Interviewer: The target is a bacterial VOC domain-containing protein.

Target sequence: MSNQPKFEATFPFQEDVLALPVVDLDTTSSWYAQAFGMVEVERKDQPNPTVILERDDVTIGFSINGRDASQDGAAILVSNIQGIKSELEAKGVEIGNWRVDERDGRRFQVFFVVAPDGLCYCFNEPI

Starting antibody Fv, numbered sequentially along each chain: VH: QVQLVQSGAEVKKPGASVKVSCKGSGYTFRKYYMHWVRQAPGQRLEWIGEILPLLGFTYYNQKFKGRVTLTVDISASTAYMELSSLRSEDTAVYYCARTKYGPIPLTPIDVWGQGTLVTVSS VL: DVVMTQSPLSLPVTPGEPASISCRSSQSLLDEYGDNKLNWYLQKPGQSPQLLIYGASNRFSGVPDRFSGSGSGTDFTLKISRVEAEDVGVYYCMQSLEFPYTFGQGTKVEIK

Co-folded model of the target and the binder:
């Protein structure tokens, strides 16, 4: 695996990682740019007001769609999960449940982040 | 629509190698483990191993370790299984099949290729 | 390796009648999250396997509700409430708790 910390892929907890529920696009864009090192690449109004952000060719989208953020989020596959964790900590992001999980014969290093809108992210790397 | 399309049937002599391809379409190839499973005539299905395309991470059934190599070409959305030092008991239909990478809920192998008959004859 | 044992190995049924297939594992398939990692596949004649049931009891998308799965730990059952002609083929259970993933012998279901 690369020594460079990278986002590799996203996997939605619900159906759509390009329409995660938020209440304000500007606040959302600013927080993810600051905290996750993402860059805004698109905005659209239909079907709902939406902003699309990108890091390492991985996209995440956020929509004002009335859904409950506490019931949504994504798993984020990364390379160099230690490096990702250090980046987030350096930016004041609280890291939850730094541990090894085992699922279906496979093992993963994981930790969790809850964003201000309540969205939950499971950062993971297979080991 | 999700499809896994495999290369055509192969006839090989003992001691040779075979490389079977499996092209995925209709889904994000790199987000799924690719499994390989075989079925010899009259025998049960037998799991060979898996690969995670994005990271090249592999796990092999110990029965095949040292003879099997799993690889991918992400730009072509294609997985490969190479089996070396072929024997007559390796005669089987070889399937590729996928499992989504990710957290809960996790569905096991959900979509299979059409199968590739490999015949090893002396 | 986890050994999976199916019974019966051959199951002739009359259309419209129920069918029941048993699968037993050599160790518990219950994971630390409370999920049974037991899955059922149907391989119709001349086709590749298709997923029917995962996690012992969850029907996969598009699978008719006449198929149901039950059981926990080491004993599992697949039931077909009313067998149809399209249900003929070989049914396999598979464990996905630990590597290597392993399958039962198969149960051939035939319509009389």
């Amino acid at each position: 695996m690369s020594n460079q910390p990278k986002f590799e892929a996203t996997f939605p907890f619900q159906e759509d990682v390009l329409a995660l529920p938020v209440v304000d696009l500007d606040t959302t864009s600013s927080w993810y740019a600051q905290a996750f090192g993402m860059v805004e690449v698109e905005r659209k109004d239909q079907p709902n007001p939406t902003v699309i952000l990108e890091r390492d060719d991985v996209t995440i989208g956020f929509s004002i769609n009335g859904r409950d953020a506490s019931q949504d989020g994504a798993a984020i596959l990364v390379s160099n999960i230690q490096g990702i964790k250090s980046e987030l900590e350096a930016k004041g992001v609280e890291i939850g449940n730094w541990r090894v999980d085992e699922r279906d014969g496979r093992r993963f290093q994981v930790f969790f982040v809850v964003a201000p809108d309540g969205l939950c992210y499971c950062f993971n790397e297979p080991i | 629509q999700v499809q896994l399309v495999q290369s055509g049937a192969e006839v090989k002599k003992p001691g040779a190698s075979v490389k079977v391809s499996c092209k995925g379409s209709g889904y994000t190839f790199r987000k799924y483990y690719m499994h390989w499973v075989r079925q010899a005539p009259g025998q049960r299905l037998e799991w060979i191993g898996e690969i995670l395309p994005l990271l090249g991470f592999t796990y092999y059934n110990q029965k095949f370790k040292g003879r099997v190599t799993l690889t991918v070409d992400i730009s072509a959305s294609t997985a490969y299984m190479e089996l070396s030092s072929l024997r007559s008991e390796d005669t089987a239909v070889y399937y590729c099949a996928r499992t989504k990478y990710g957290p809960i809920p996790l569905t096991p192998i959900d979509v299979w290729g059409q199968g590739t008959l490999v015949t090893v004859s002396s | 390796d986890v050994v999976m044992t199916q019974s019966p190995l051959s199951l002739p049924v009359t259309p419209g009648e129920p069918a029941s297939i048993s699968c037993r594992s050599s160790q518990s398939l219950l994971d630390e999250y409370g999920d049974n990692k037991l899955n059922w596949y149907l391989q119709k004649p001349g086709q590749s396997p298709q997923l029917l049931i995962y996690g012992a009891s969850n029907r996969f998308s598009g699978v008719p509700d006449r198929f149901s799965g039950s059981g926990s730990g080491t004993d599992f059952t697949l039931k077909i409430s009313r067998v149809e002609a399209e249900d003929v083929g070989v049914y396999y259970c598979m464990q996905s708790l630990e590597f290597p993933y392993t399958f039962g012998q198969g149960t051939k279901v035939e319509i009389k």

Designer: Every structure and outcome here is a model's prediction, untested by experiment.

Interviewer: The first design makes H:P105I in the heavy chain, with L:Y33F and L:Y101R in the light chain. What happens?

Designer: H:Pro105 has no steady contact. L:Tyr33 grazes the target's Asp101 (target residues carry no prefix), and L:Tyr101 hydrogen-bonds to Arg106 and the Asp104 backbone. The trio is predicted to improve binding and becomes the running best. L:Phe33 rests against Arg103, while L:Arg101 keeps the backbone bond and packs against Asp104, despite the nearby positive Arg106. H:Ile105 makes no steady contact, but neighbouring H:Ile104 gains contact with Cys122 and a backbone hydrogen bond to Arg103, suggesting a better-seated loop.

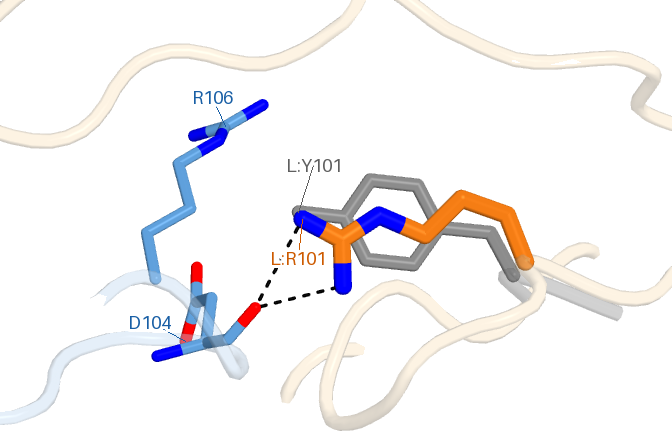
L:Y101R beside Asp104 and Arg106, with the old side chain gray, the new one orange and target residues blue. Here and below, any dashes link polar atoms that lie close in one sampled model; the text counts only contacts that most of the models share.

Interviewer: What about L:K37R alone?

Designer: L:Lys37, in CDR-L1, lies against Asp104 and forms a salt bridge with it. Computed binding goes down sharply, and no reliable pose emerges. Since arginine keeps the charge, its longer, broader side chain probably fits poorly.

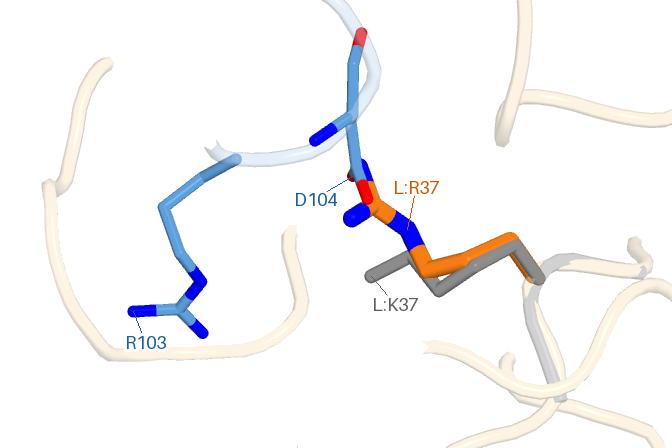
L:K37R laid onto the earlier pose, near Arg103 and Asp104.

Interviewer: And H:T99K, H:G102S and H:I104L, all in CDR-H3?

Designer: Only H:Ile104 has steady contacts, with Phe13, Cys122 and, through its backbone bond, Arg103. This design underperforms in silico. Leucine keeps those contacts and adds Phe112, H:Ser102 brushes Phe108, and H:Lys99 forms a salt bridge with Asp104. However, L:Lys37 loses its packing there, so the lysines may compete.

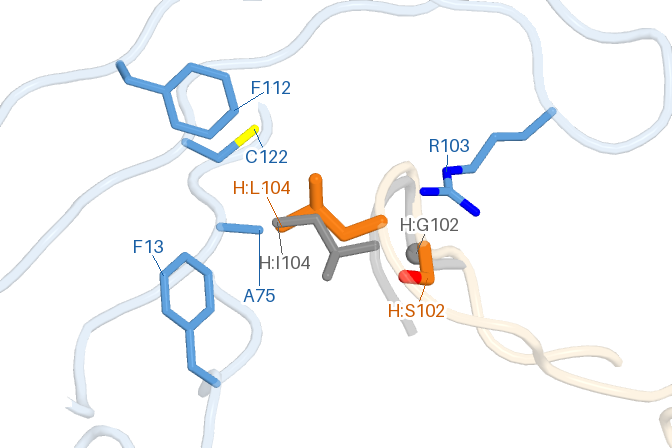
H:I104L and H:G102S with Phe13, Arg103, Phe112 and Cys122.

Interviewer: How does H:I104L fare with L:F99L and L:R101Y?

Designer: H:Ile104 meets Phe13 and Cys122, while in CDR-L3, L:Phe99 covers Gly105 and Arg106 and L:Arg101 holds Asp104. The design is predicted to bind far worse and cannot be placed confidently, leaving no contacts to explain why.

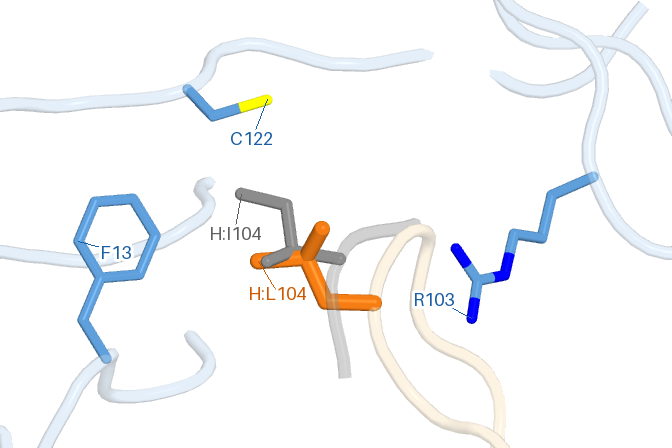
H:I104L with Phe13, Arg103 and Cys122.

Interviewer: What of H:I104D, L:F33Q, L:S96H and L:R101N?

Designer: H:Ile104 and L:Phe33 both engage Arg103, L:Ser96 skims Asp104, and L:Arg101 bonds to that residue's backbone. The result is far inferior by the score, without a dependable pose. Putting aspartate beside nonpolar Phe13 and Cys122 may be costly, though any of the mutations could contribute.

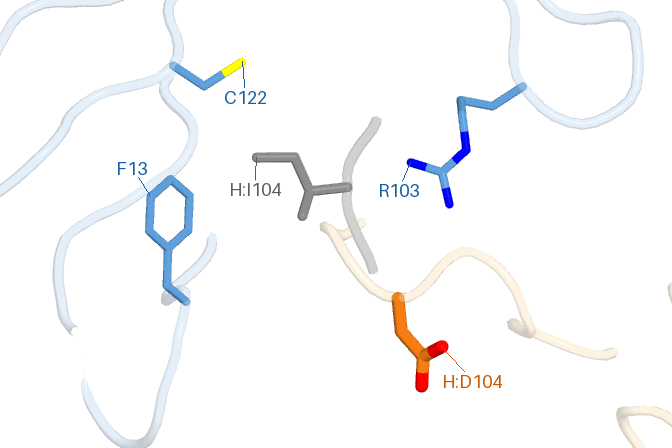
H:I104D laid onto the earlier pose, near Phe13, Arg103 and Cys122.

Interviewer: Suppose the mutations are H:E50I, H:F57L, L:F33W and L:R101D?

Designer: In CDR-H2, H:Glu50 forms a salt bridge with Arg106, and H:Phe57 lies over Pro126 and Ile127. L:Phe33 and L:Arg101 touch Arg103 and Asp104, respectively. Computed binding goes down steeply, and the pose is uncertain. Isoleucine cannot form the salt bridge, and aspartate could repel Asp104, but neither effect is isolated.

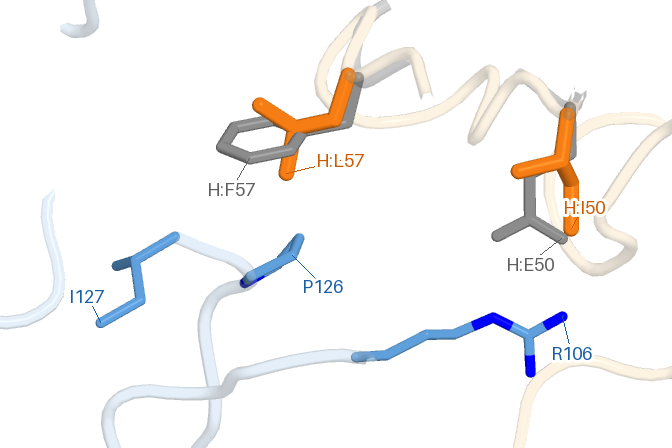
H:F57L and H:E50I laid onto the earlier pose, near Arg106, Pro126 and Ile127.

Interviewer: What does H:L106Q do by itself?

Designer: H:Leu106, in CDR-H3, leans on Arg103. The glutamine design outperforms in silico and becomes the running best. It leans on the same residue, so the contacts don't explain the gain. A polar amide may simply suit this charged loop better than leucine does.

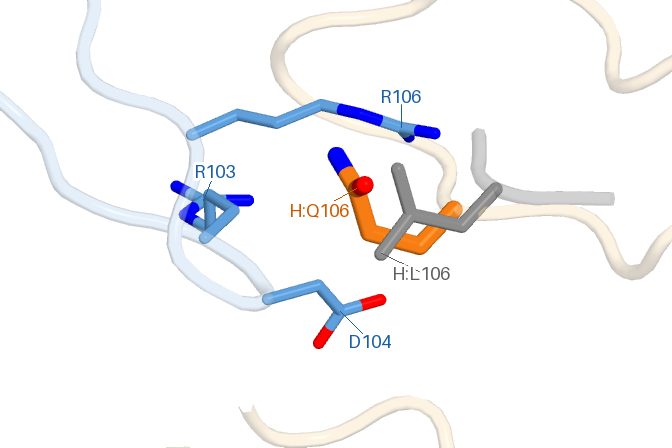
H:L106Q with Arg103, Asp104 and Arg106.

Interviewer: Next come H:Y33W, H:I104Y, L:K37N and L:R101K. How do they compare?

Designer: H:Tyr33, in CDR-H1, sits against Arg106, H:Ile104 against Phe13 and Cys122, and both light-chain residues against Asp104. Together the mutations are predicted to impair binding greatly. The pose shifts, and although H:Trp33 still meets Arg106 and L:Lys101 keeps the backbone bond, H:Tyr104 loses the nonpolar packing and L:Asn37 the salt bridge. Those losses plausibly drive the drop.

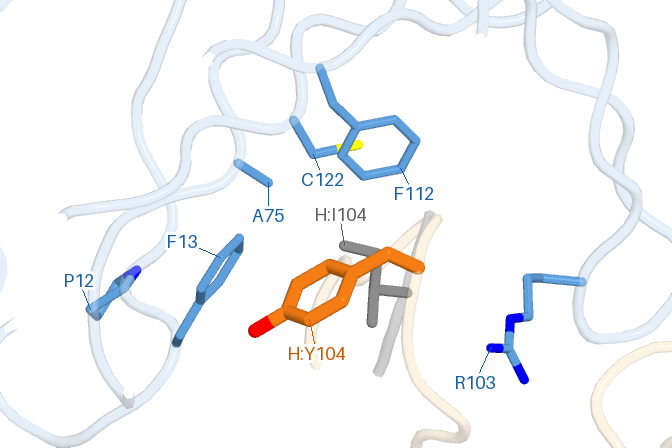
H:I104Y with Phe13, Arg103, Phe112 and Cys122.

Interviewer: And H:E50Q, H:P103W, L:K37H and L:F99S?

Designer: H:Glu50 and L:Lys37 pair with Arg106 and Asp104, respectively. H:Pro103 nestles against Ala75, Phe108 and Asn124, and L:Phe99 covers Gly105 and Arg106. The design underperforms badly in silico, with no trustworthy pose. Giving up both salt bridges while crowding proline's site is a likely cause.

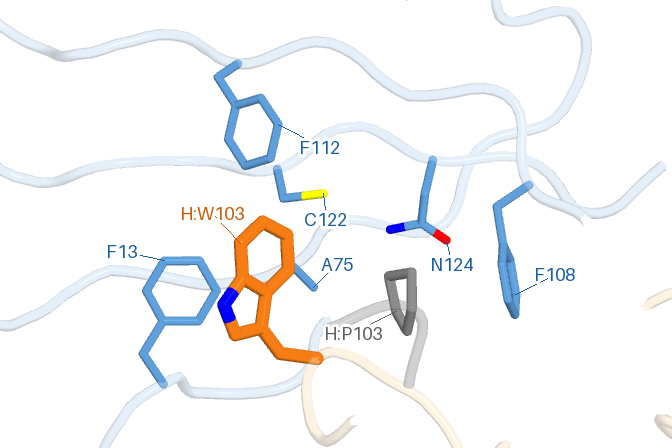
H:P103W laid onto the earlier pose, near Ala75, Phe108, Cys122 and Asn124.

Interviewer: What about H:Y33W, H:L54I, H:G102S and L:F99H?

Designer: H:Tyr33 touches Arg106, H:Leu54 meets Glu8, H:Gly102 grazes Phe108, and L:Phe99 covers Gly105 and Arg106. Computed binding goes up, so all four enter the running best. H:Trp33 stays on Arg106, H:Ile54 adds Leu77, and H:Ser102 still only grazes Phe108. L:His99 trades packing against Arg106 for a hydrogen bond to the Gly105 backbone, and H:Thr99 gains one to Arg106. The broader ring and new bonds may help, but no mutation can claim the credit here.

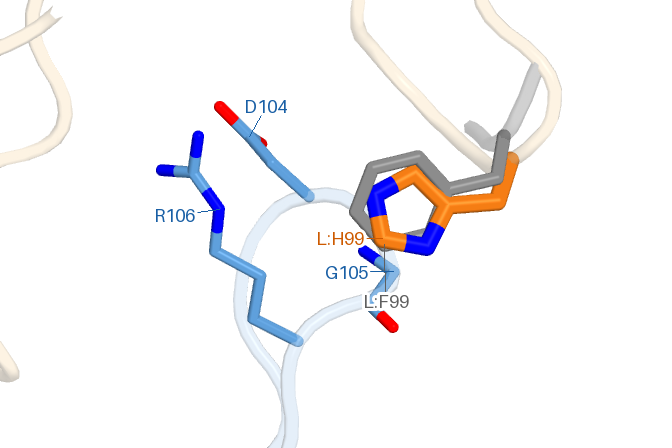
L:F99H with Asp104, Gly105 and Arg106.

Interviewer: How do H:L52F, H:I104F and H:Q106I turn out?

Designer: H:Leu52 just reaches Leu77 and Pro126, and H:Ile104 meets Phe13 and Cys122. H:Gln106 by now touches Arg103 and Asp104 and hydrogen-bonds to Arg106. The design is predicted to bind much worse. H:Phe52 packs against Leu77 and H:Phe104 keeps its predecessor's contacts, but H:Ile106 has no steady partner, and H:Pro103 loses Phe108 and Asn124. Lost polar contact and a disturbed CDR-H3 probably outweigh a new salt bridge from L:Asp35 to Arg103.

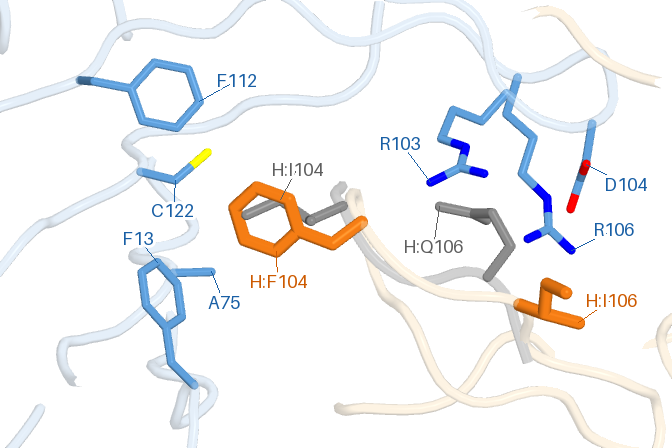
H:I104F and H:Q106I with Phe13, Arg103, Asp104, Arg106 and Cys122.

Interviewer: And H:L52Q, H:I54L and L:R101P?

Designer: H:Leu52 skims Leu77 and Pro126, H:Ile54 contacts Glu8 and Leu77, and L:Arg101 holds Asp104. By the score, this one is far inferior. Contacts at the heavy-chain positions change little, but L:Pro101 lets go of Asp104, and H:Thr99 and H:Gln106 lose their bonds to Arg106. That suggests a loosened grip on the target's loop.

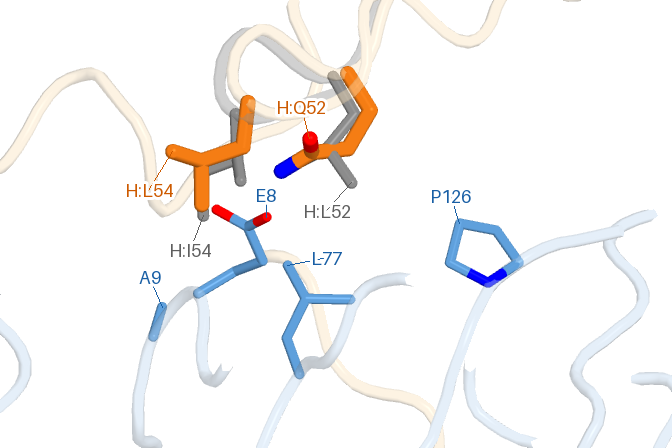
H:I54L and H:L52Q with Glu8, Leu77 and Pro126.

Interviewer: What happens with H:W33Y, H:F57L, L:H99L and L:R101W?

Designer: H:Trp33 rests on Arg106 and H:Phe57 on Pro126 and Ile127, while L:His99 and L:Arg101 bond to the Gly105 and Asp104 backbones. Computed binding is about unchanged, so the running best stays. L:Trp101 keeps the backbone bond and packs against Arg106 without charge repulsion, and H:Pro103 gains a backbone bond to Arg103. This may offset the losses: H:Leu57 misses Ile127, L:Leu99 lacks histidine's bond, and H:Tyr59 leaves Arg106, Arg107 and Ile127.

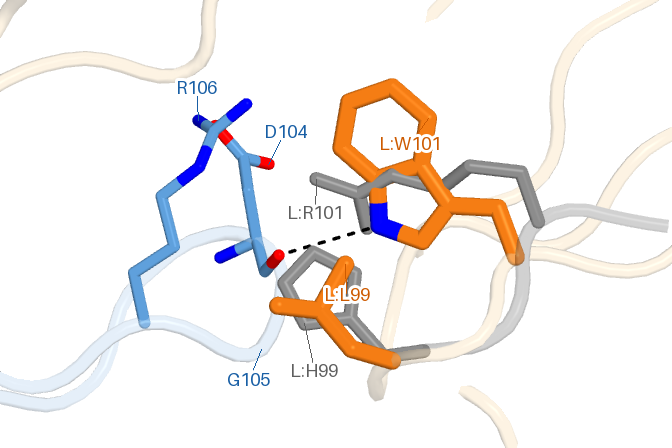
L:R101W and L:H99L with Asp104, Gly105 and Arg106.

Interviewer: What of H:L55V, H:Y59F, H:P103A and L:S96T?

Designer: H:Leu55 spans Glu8 and Pro126, and H:Tyr59 touches Arg106 while bonding to the Arg107 and Ile127 backbones. H:Pro103 contacts Ala75, Phe108, Cys122 and Asn124, and L:Ser96 brushes Asp104. The set is predicted to impair binding severely. Valine scarcely reaches Pro126, phenylalanine lacks the hydroxyl for those bonds, and alanine loses Ala75 and Cys122, while threonine changes little. Several small trims apparently add up.

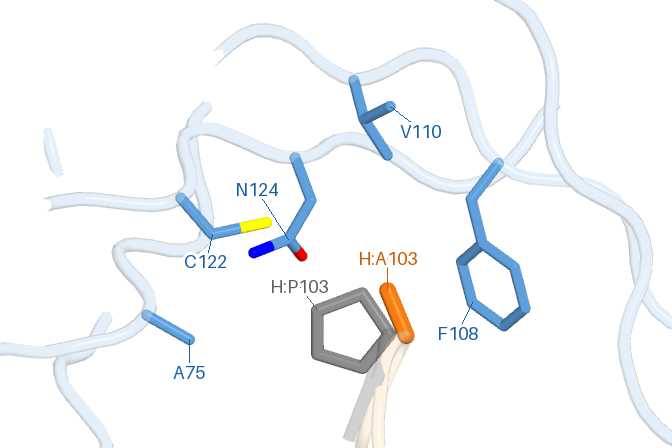
H:P103A with Ala75, Phe108, Cys122 and Asn124.

Interviewer: And H:T99W, H:P103L, L:E32Y and L:S96K?

Designer: H:Thr99 bonds to Arg106, H:Pro103 sits on the strands around Phe108, and L:Glu32 and L:Ser96 lightly touch Glu102 and Asp104, respectively. The design underperforms heavily in silico, and its placement is unresolved. Every replacement is larger, so crowding is plausible.

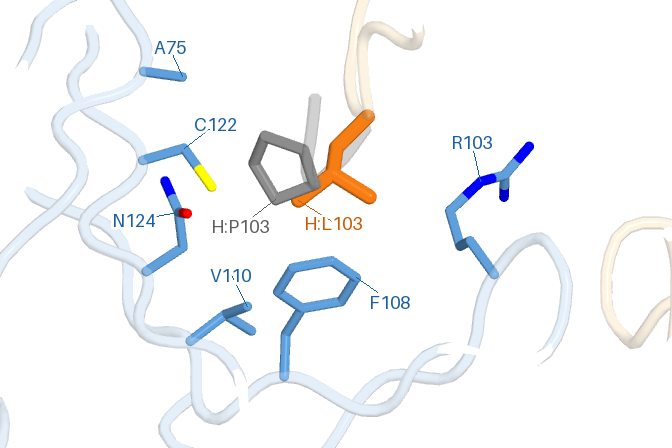
H:P103L laid onto the target near Ala75, Phe108, Cys122 and Asn124.

Interviewer: What does H:W33Y do alone?

Designer: H:Trp33 lies against Arg106. With tyrosine, the design is predicted to bind worse. The smaller ring still meets Arg106, but H:Tyr59 loses its bond to Arg107, H:Thr99 its bond to Arg106, and H:Gln106 its packing against Arg103. Tryptophan seems to help organize its neighbours.

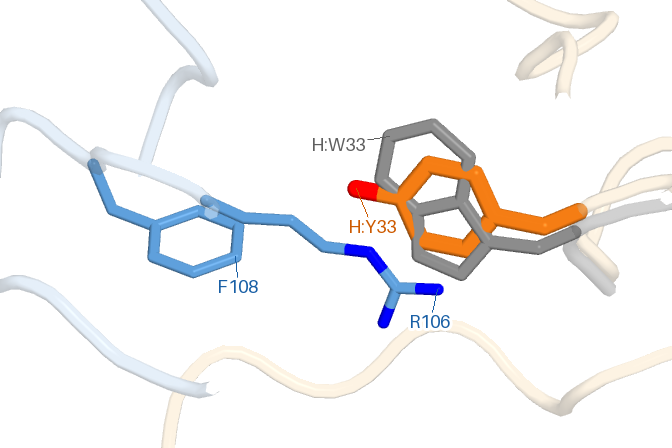
H:W33Y with Arg106 and Phe108.

Interviewer: Which design is best overall?

Designer: It carries H:Y33W, H:L54I, H:G102S, H:P105I, H:L106Q, L:Y33F, L:F99H and L:Y101R, and is predicted to bind far better than the start.

Its sequence: VH: QVQLVQSGAEVKKPGASVKVSCKGSGYTFRKYWMHWVRQAPGQRLEWIGEILPILGFTYYNQKFKGRVTLTVDISASTAYMELSSLRSEDTAVYYCARTKYSPIIQTPIDVWGQGTLVTVSS VL: DVVMTQSPLSLPVTPGEPASISCRSSQSLLDEFGDNKLNWYLQKPGQSPQLLIYGASNRFSGVPDRFSGSGSGTDFTLKISRVEAEDVGVYYCMQSLEHPRTFGQGTKVEIK

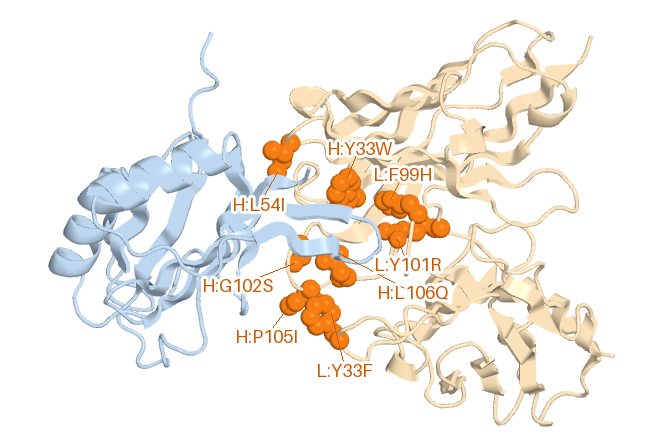
The whole final complex, target pale blue and binder pale orange, with side chains that differ from the start as orange spheres.

Interviewer: So what does this target want from a binder?

Designer: The predictions favor a close, polar grip on the loop from Arg103 to Arg106. Single mutations give the clearest evidence: lysine over arginine at L:37 for Asp104, glutamine over leucine at H:106, and tryptophan over tyrosine at H:33 against Arg106. Combined mutations also point to an acid at H:50, the hydroxyl of H:Tyr59, and a residue at L:101 that bonds to the Asp104 backbone, as arginine and tryptophan both do.

Beside that loop, the predictions favor well-fitted nonpolar packing: H:Tyr101 and H:Pro103 around Phe108, H:Ile104 against Phe13 and Cys122, and H:Ile54, H:Leu55 and H:Phe57 across Leu77, Pro126 and Ile127. They disfavor designs that give up the salt bridges to Asp104 or Arg106, resize H:Pro103, put charge at H:104, or enlarge H:Thr99, though each of those warnings rests on several mutations made together.